The target is small ubiquitin-related modifier (SUMO): MADEKPKEGVKTENNDHINLKVAGQDGSVVQFKIKRHTPLSKLMKAYCERQGLSMRQIRFRFDGQPINETDTPAQLEMEDEDTIDVFQQQTGGVN

The starting design is an 81-residue minibinder: SPSPEARREIERILEIFEGRLTPGKMKRLERLLNYMYEEGFPPDALISIKRIMYEHLDAENFREALESLRRLEEEWRRRRQ

A model of the two together, with the target as the first chain:
Amino acid sequence: MADEKPKEGVKTENNDHINLKVAGQDGSVVQFKIKRHTPLSKLMKAYCERQGLSMRQIRFRFDGQPINETDTPAQLEMEDEDTIDVFQQQTGGVN
Amino acid sequence: SPSPEARREIERILEIFEGRLTPGKMKRLERLLNYMYEEGFPPDALISIKRIMYEHLDAENFREALESLRRLEEEWRRRRQ
Repeated sequence: MADEKPKEGVKTENNDHINLKVAGQDGSVVQFKIKRHTPLSKLMKAYCERQGLSMRQIRFRFDGQPINETDTPAQLEMEDEDTIDVFQQQTGGVN
Repeated sequence: SPSPEARREIERILEIFEGRLTPGKMKRLERLLNYMYEEGFPPDALISIKRIMYEHLDAENFREALESLRRLEEEWRRRRQ
């Protein structure tokens, strides 16, 4: 008895998507589903909109390394359930 | 450019993970460990590594991997002076 994968076909949308977690320093986790070939800038923008943050206030890292806006999950070899870490930039200046 | 001592500790960590990660994740873990060493143990990389250890290792192997990580950081600190 084997788990049958759907054959490569017209109706296998889930094979094109992966689930990614975005983890904040406060312990929060937000999940996103994204196509493997979609630029991660789309996910980063969606995260900021959902959290009420601007892109200038935070940095995204995968495996401790910066994510470039043109990177895709496929290019970074992301797998299902991988985690992207978010760190807030210090925006405090003296003034 | 890890020293031989540093390479040995990285290899020990990778050996602990053998058979516990997909081949892709093994390759990424090796890259992460080398990146962390070369960049001076940035907190972001440490967080990622510890998450991977916690998610994939039992308690005993977690402690062993953490010990190797500490030795790697100590070696880096000695060379950085």

The site combines a stretch of the target's strands, carrying R59, R61, T83, D85 and F87, with loops rich in acidic residues, including D63, E77, E79 and D82. The binder's second helix faces the loops, and its third lies against the strands. All structures and binding effects here are inferred by computation, not observed in experiments. Each step makes an edit to the parent, the best binder design so far.

## Step 1: K27Y

Does K27Y make the binder hold the target better? No, it is predicted to bind worse. In the parent, K27 sits on helix 2 without a lasting target contact, and with tyrosine the complex cannot be modelled reliably. No broken contact explains this, though a positive charge near the target's E77 may be useful.

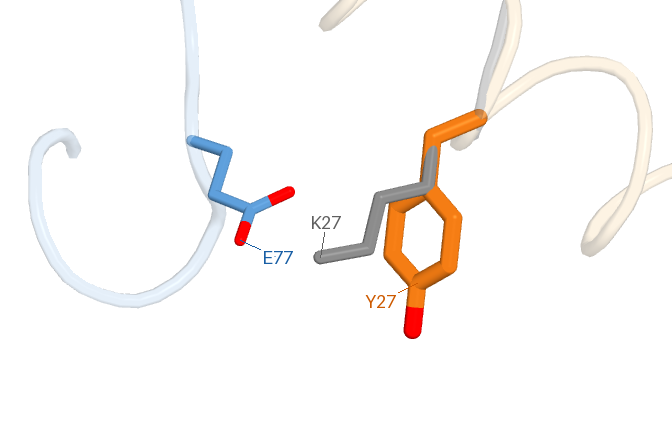
K27Y is laid onto the parent's pose near target E77, with the old side chain gray, the new one orange and target residues blue. Throughout, dashed lines are the polar contacts of just the one model drawn; the text goes by what most predictions agree on, which may be fewer bonds.

## Step 2: K27R

Compared with the parent, does the K27R version have improved binding? No, predicted binding is on a par. Arginine keeps the positive charge and forms a salt bridge with the target's E77. That acid already pairs with the binder's R31, so another partner may add little. K27 stays.

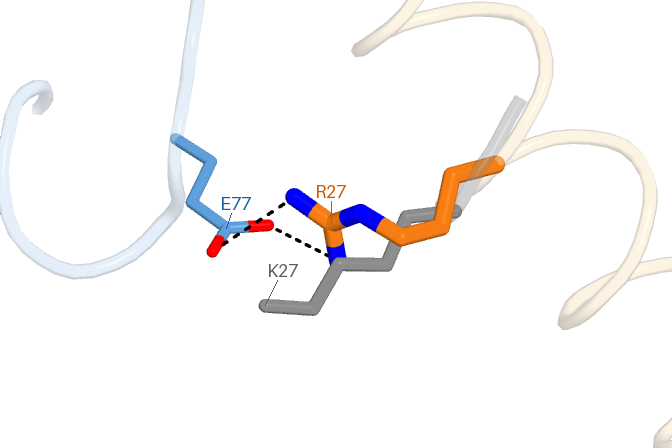
K27R is shown beside target E77.

## Step 3: D44L

Does D44L help, hurt or make no difference? It is predicted to hurt badly. The binder's D44, on helix 3, packs against target R61 and F87 and forms a salt bridge with R61. Leucine leaves no dependable binding arrangement. It removes the charge and adds branched, nonpolar bulk, and this step cannot separate those effects.

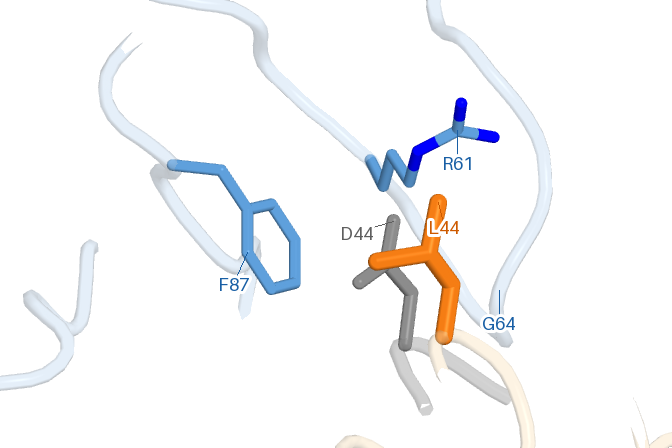
D44L is shown with target R61, G64 and F87.

## Step 4: G24Y

Is binding tighter, looser or the same with G24Y? Looser, by prediction. The binder's G24, on helix 2, only grazes target E79, and the tyrosine variant cannot be placed with confidence. There may be too little room for a ring so near the target's loop.

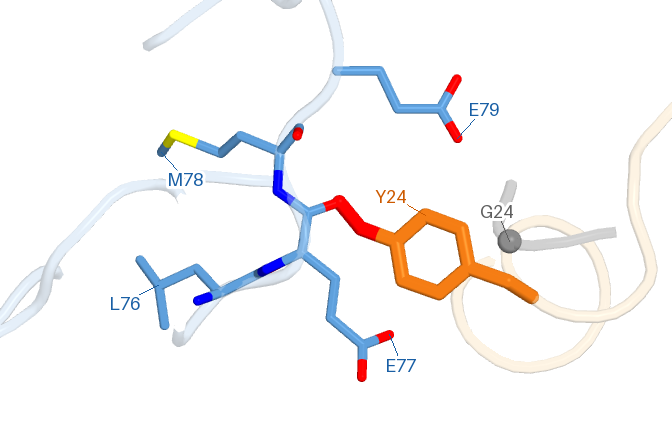
G24Y is shown with target L76, E77, M78 and E79.

## Step 5: R51K

Does R51K make the binder bind better? No, modelled binding goes down. On helix 3, R51 rests against target T83 and pairs with target D85, whereas lysine holds neither steadily. The binder also loses the contacts of R31, I47 and S48 with target E77, F87 and D85 respectively, although its Y35 gains packing against target P66. Charge alone seems insufficient without arginine's reach and broad hydrogen-bonding tip.

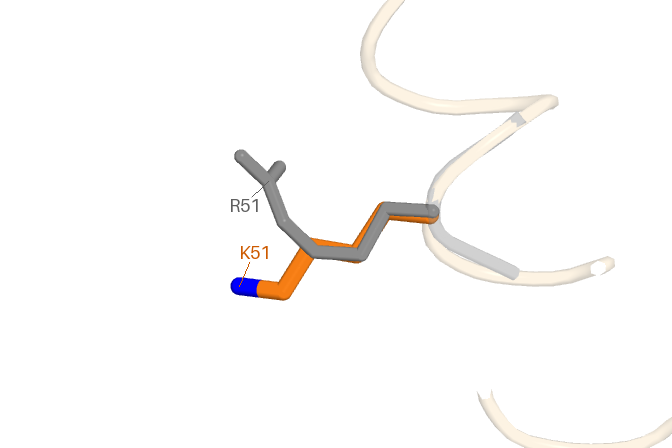
R51K is shown with the parent laid onto the new pose and no target residue near enough to draw.

## Step 6: S48M

Does the S48M version improve on the parent? No, predicted binding declines sharply. The binder's S48, on helix 3, nestles against target D63 and hydrogen-bonds to target D85 and the backbone of G64. With methionine, no convincing complex emerges. The longer side chain lacks the hydroxyl and probably crowds this polar spot.

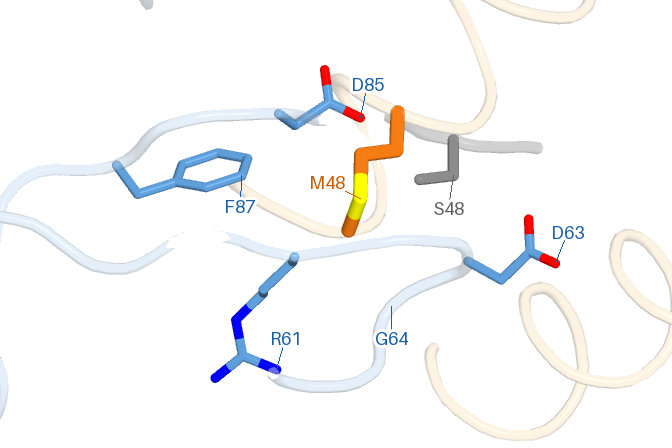
S48M is shown among target R61, D63, G64, D85 and F87.

## Step 7: T22S

Is T22S helpful, harmful or neutral? Neutral, as computed. Threonine and serine both hydrogen-bond from this binder loop to the target's E79. The hydroxyl survives the edit, and threonine's extra methyl group appears to contribute little. The parent keeps T22.

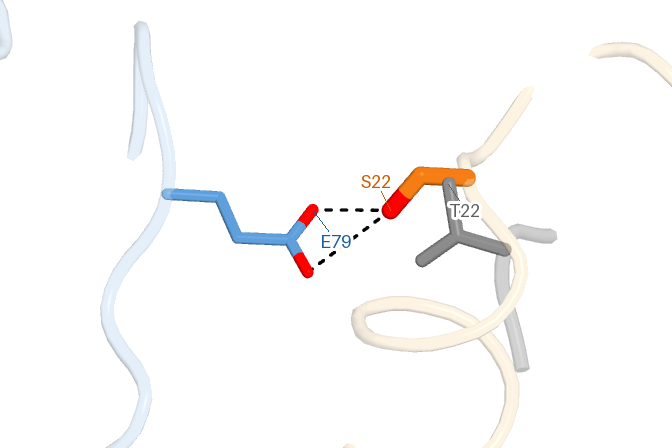
T22S is shown beside target E79.

## Step 8: R31A

Does R31A tighten binding, loosen it or leave it the same? It is expected to loosen it. R31 reaches from the binder's helix 2 to form a salt bridge with target E77. Alanine is too short and has no charge to pair, and the variant's placement becomes uncertain, suggesting that the bridge helps seat the helix.

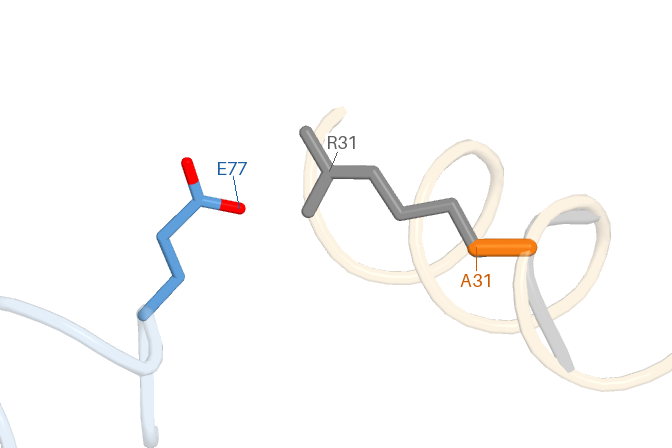
R31A is laid onto the parent's pose beside target E77.

## Step 9: D44M

Does D44M give a better hold on the target? No, predicted binding stays about the same. Methionine gives up the salt bridge to target R61 but still packs against both R61 and F87. The charge therefore looks dispensable if the replacement fits, and a flexible, unbranched chain may settle where leucine cannot. D44 is retained.

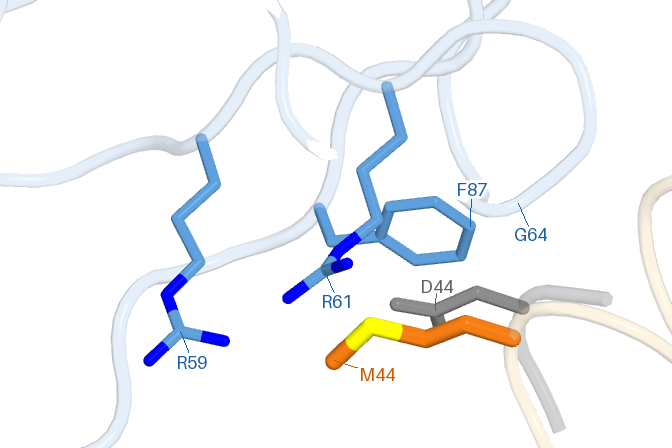
D44M is shown with target R59, R61, G64 and F87.

## Step 10: R51L

Set against the parent, has binding improved with R51L? No, it falls steeply in the prediction. Leucine cannot reproduce arginine's salt bridge to target D85, and the binder finds no well-defined position. A nonpolar side chain near target T83 is apparently no substitute for the charged pair.

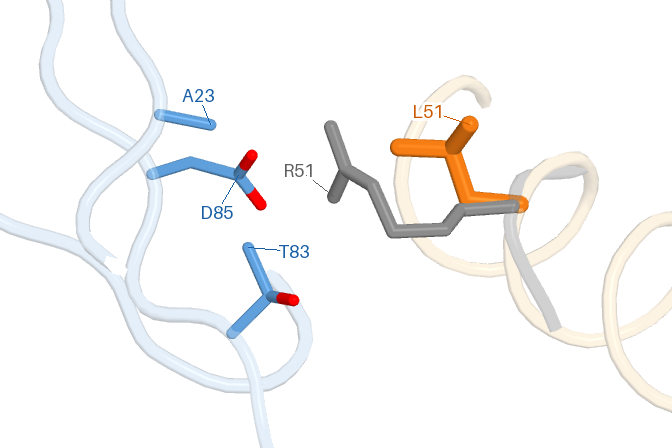
R51L is laid onto the parent's pose with target A23, T83 and D85.

## Step 11: A45L

Does A45L help or hurt, or is it neutral? It is predicted to be neutral. Alanine on the binder's helix 3 just brushes target G64, while leucine packs against it. However, the binder's S48 loses its hydrogen bond to that glycine's backbone, so gain and loss may cancel. The edit is not carried forward.

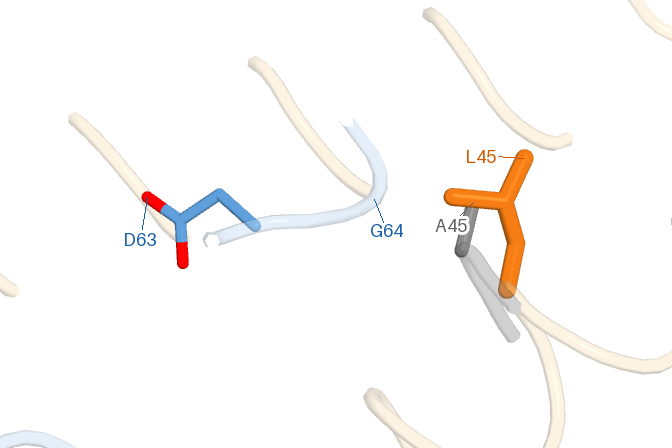
A45L is shown with target D63 and G64.

## Step 12: D44N

What is the verdict on D44N: tighter, looser or the same? Modelled binding is looser. Asparagine is close to aspartate in shape but uncharged. It still lies against target R61, yet loses both the salt bridge and the packing with target F87. Methionine keeps that aromatic contact, which may be why it copes better without the charge.

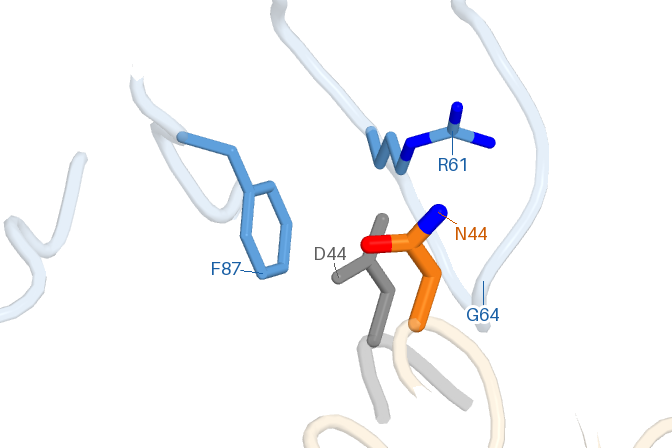
D44N is shown with target R61, G64 and F87.

## Step 13: R51W

Does R51W make the binder bind better? No, it is predicted to bind far worse. A rigid, neutral ring system replaces the arginine that contacts target T83 and D85, and no trustworthy arrangement results. As with leucine, bulk seems unable to stand in for a charged group that reaches the acid.

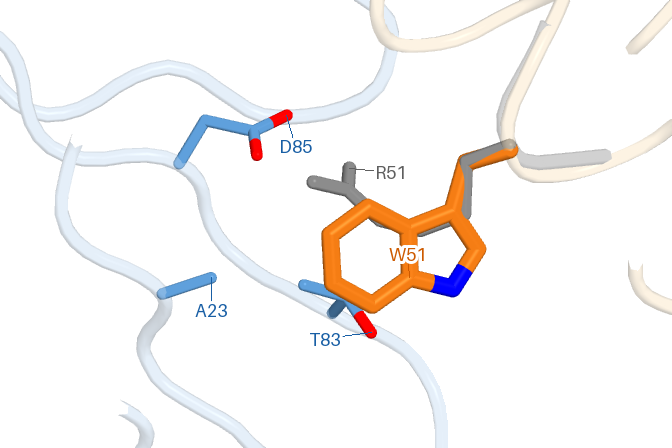
R51W is laid onto the parent's pose with target A23, T83 and D85.

## Step 14: L32M

Compared with the parent, does L32M improve binding? Yes, predicted binding improves greatly, and this design becomes the parent. Both side chains pack from helix 2 against target D63. Elsewhere, the binder's A45 now rests on target G64, while its S48 loses the hydrogen bond to that residue's backbone.

Flexible methionine may fit around target D63 more comfortably than branched leucine. The contacts alone do not explain the size of the gain, since a similar trade at target G64 accompanies the neutral A45L.

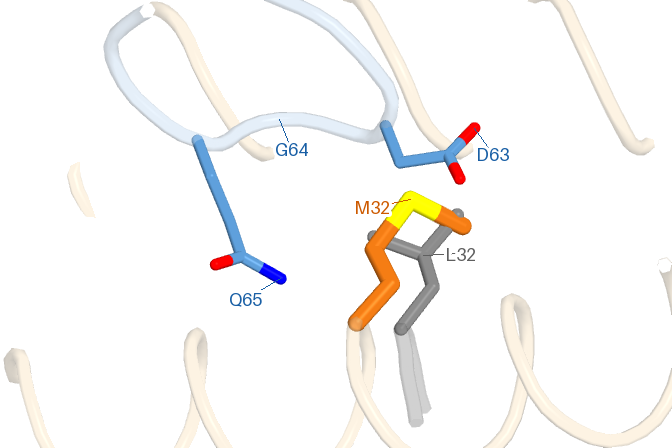
L32M is shown with target D63, G64 and Q65.

## Step 15: K25R

Is K25R helpful, harmful or neutral? It is predicted to help, and it joins L32M in the parent. Before the edit, K25 on helix 2 packs against target E79 and, in the L32M design, forms salt bridges with target E79 and D82. Arginine keeps both bridges and exchanges the packing for a hydrogen bond to the backbone of target D80. Its broader tip probably suits a loop with so many oxygen atoms close together.

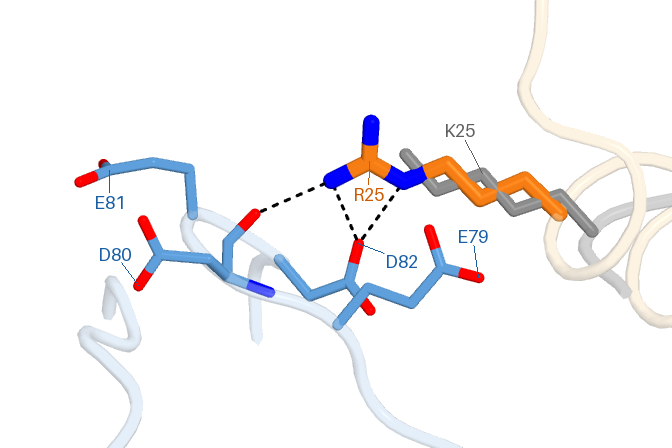
K25R is shown with target E79, D80, E81 and D82.

## Step 16: S48A

Is binding tighter, looser or unchanged with S48A? Looser, as computed, so serine stays. The parent's S48 hydrogen-bonds to target D85, whereas alanine only skims target D63, G64 and D85. With both a smaller and a larger nonpolar residue faring worse, this position seems to need a compact hydrogen-bond donor.

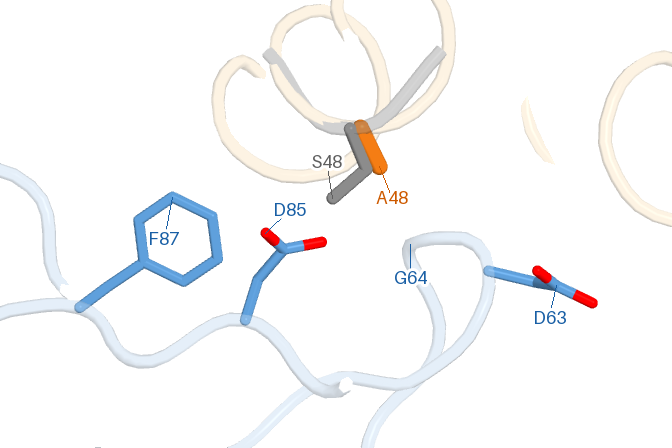
S48A is shown with target D63, G64, D85 and F87.

## Step 17: R28I

Does R28I strengthen the binder's hold? No, predicted binding is much weaker. From helix 2, R28 forms salt bridges with target D63 and D82, hydrogen-bonds to the backbone of target E77, and packs against target F62, D63 and E77. Isoleucine lies against target Q65 instead, and the binder shifts.

In the new position, binder R25 and I52 meet target D63, and binder M32 meets target G64. But binder T22, R25 and R31 lose their links to target E79, D80 and E77 respectively. This suggests that R28 anchors helix 2 along the acidic loop.

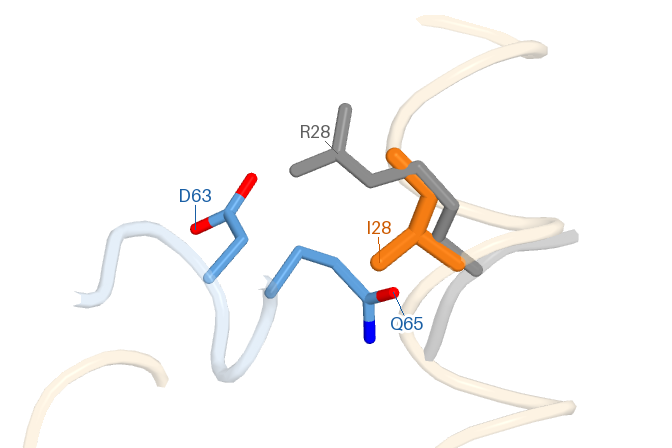
R28I is shown with target D63 and Q65, the parent laid onto the new pose.

## Step 18: R51K

With L32M + K25R now in the parent, does R51K improve binding? No, modelled binding declines sharply. This time lysine keeps the salt bridge to target D85, but the packing against target T83 goes. The binder's R25 also loses its hydrogen bond to the backbone of target D80, while its Y35 gains contact with target P66. Even with the charges paired, arginine's shape appears to matter.

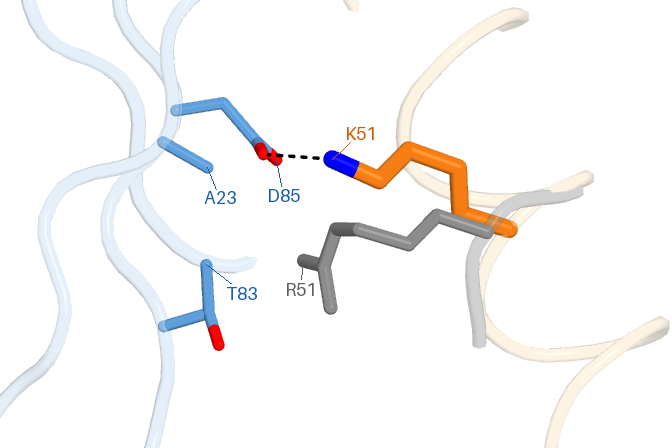
R51K is shown with target A23, T83 and D85.

## What the target wants

The best design carries L32M + K25R and is predicted to bind far better than the start: SPSPEARREIERILEIFEGRLTPGRMKRLERMLNYMYEEGFPPDALISIKRIMYEHLDAENFREALESLRRLEEEWRRRRQ

Its interface is modelled with confidence and also shows salt bridges from two unedited binder residues, K27 to target E77 and D44 to target R59.

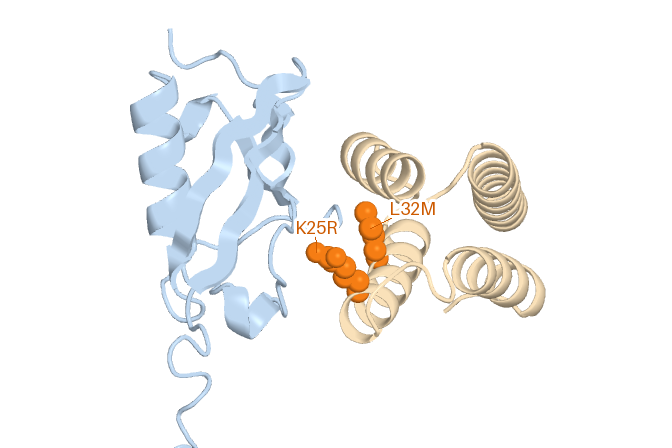
The whole final complex is shown with the target pale blue, the binder pale orange and the side chains that differ from the start as orange spheres.

The predictions favor a binder whose helix 2 offers long, positive side chains to the target's acidic loops. Arginine at binder position 28 appears to be the anchor, supported by arginines at 25 and 31 and either lysine or arginine at 27. Methionine is strongly preferred to leucine at 32, against target D63. In the binder's nearby loop, either threonine or serine at 22 supplies a hydroxyl for target E79.

On helix 3, the predictions favor serine at 48 and arginine at 51, both engaging target D85. Binder position 44 does best with a side chain that fits against both target R61 and F87, whether aspartate or methionine, while 45 accepts alanine or leucine.

They disfavor tyrosine at binder positions 24 and 27, leucine or asparagine at 44, and nonpolar replacements at 28, 31, 48 and 51. At 51, even lysine is predicted to weaken binding, so a side chain's reach and shape deserve as much attention as its charge.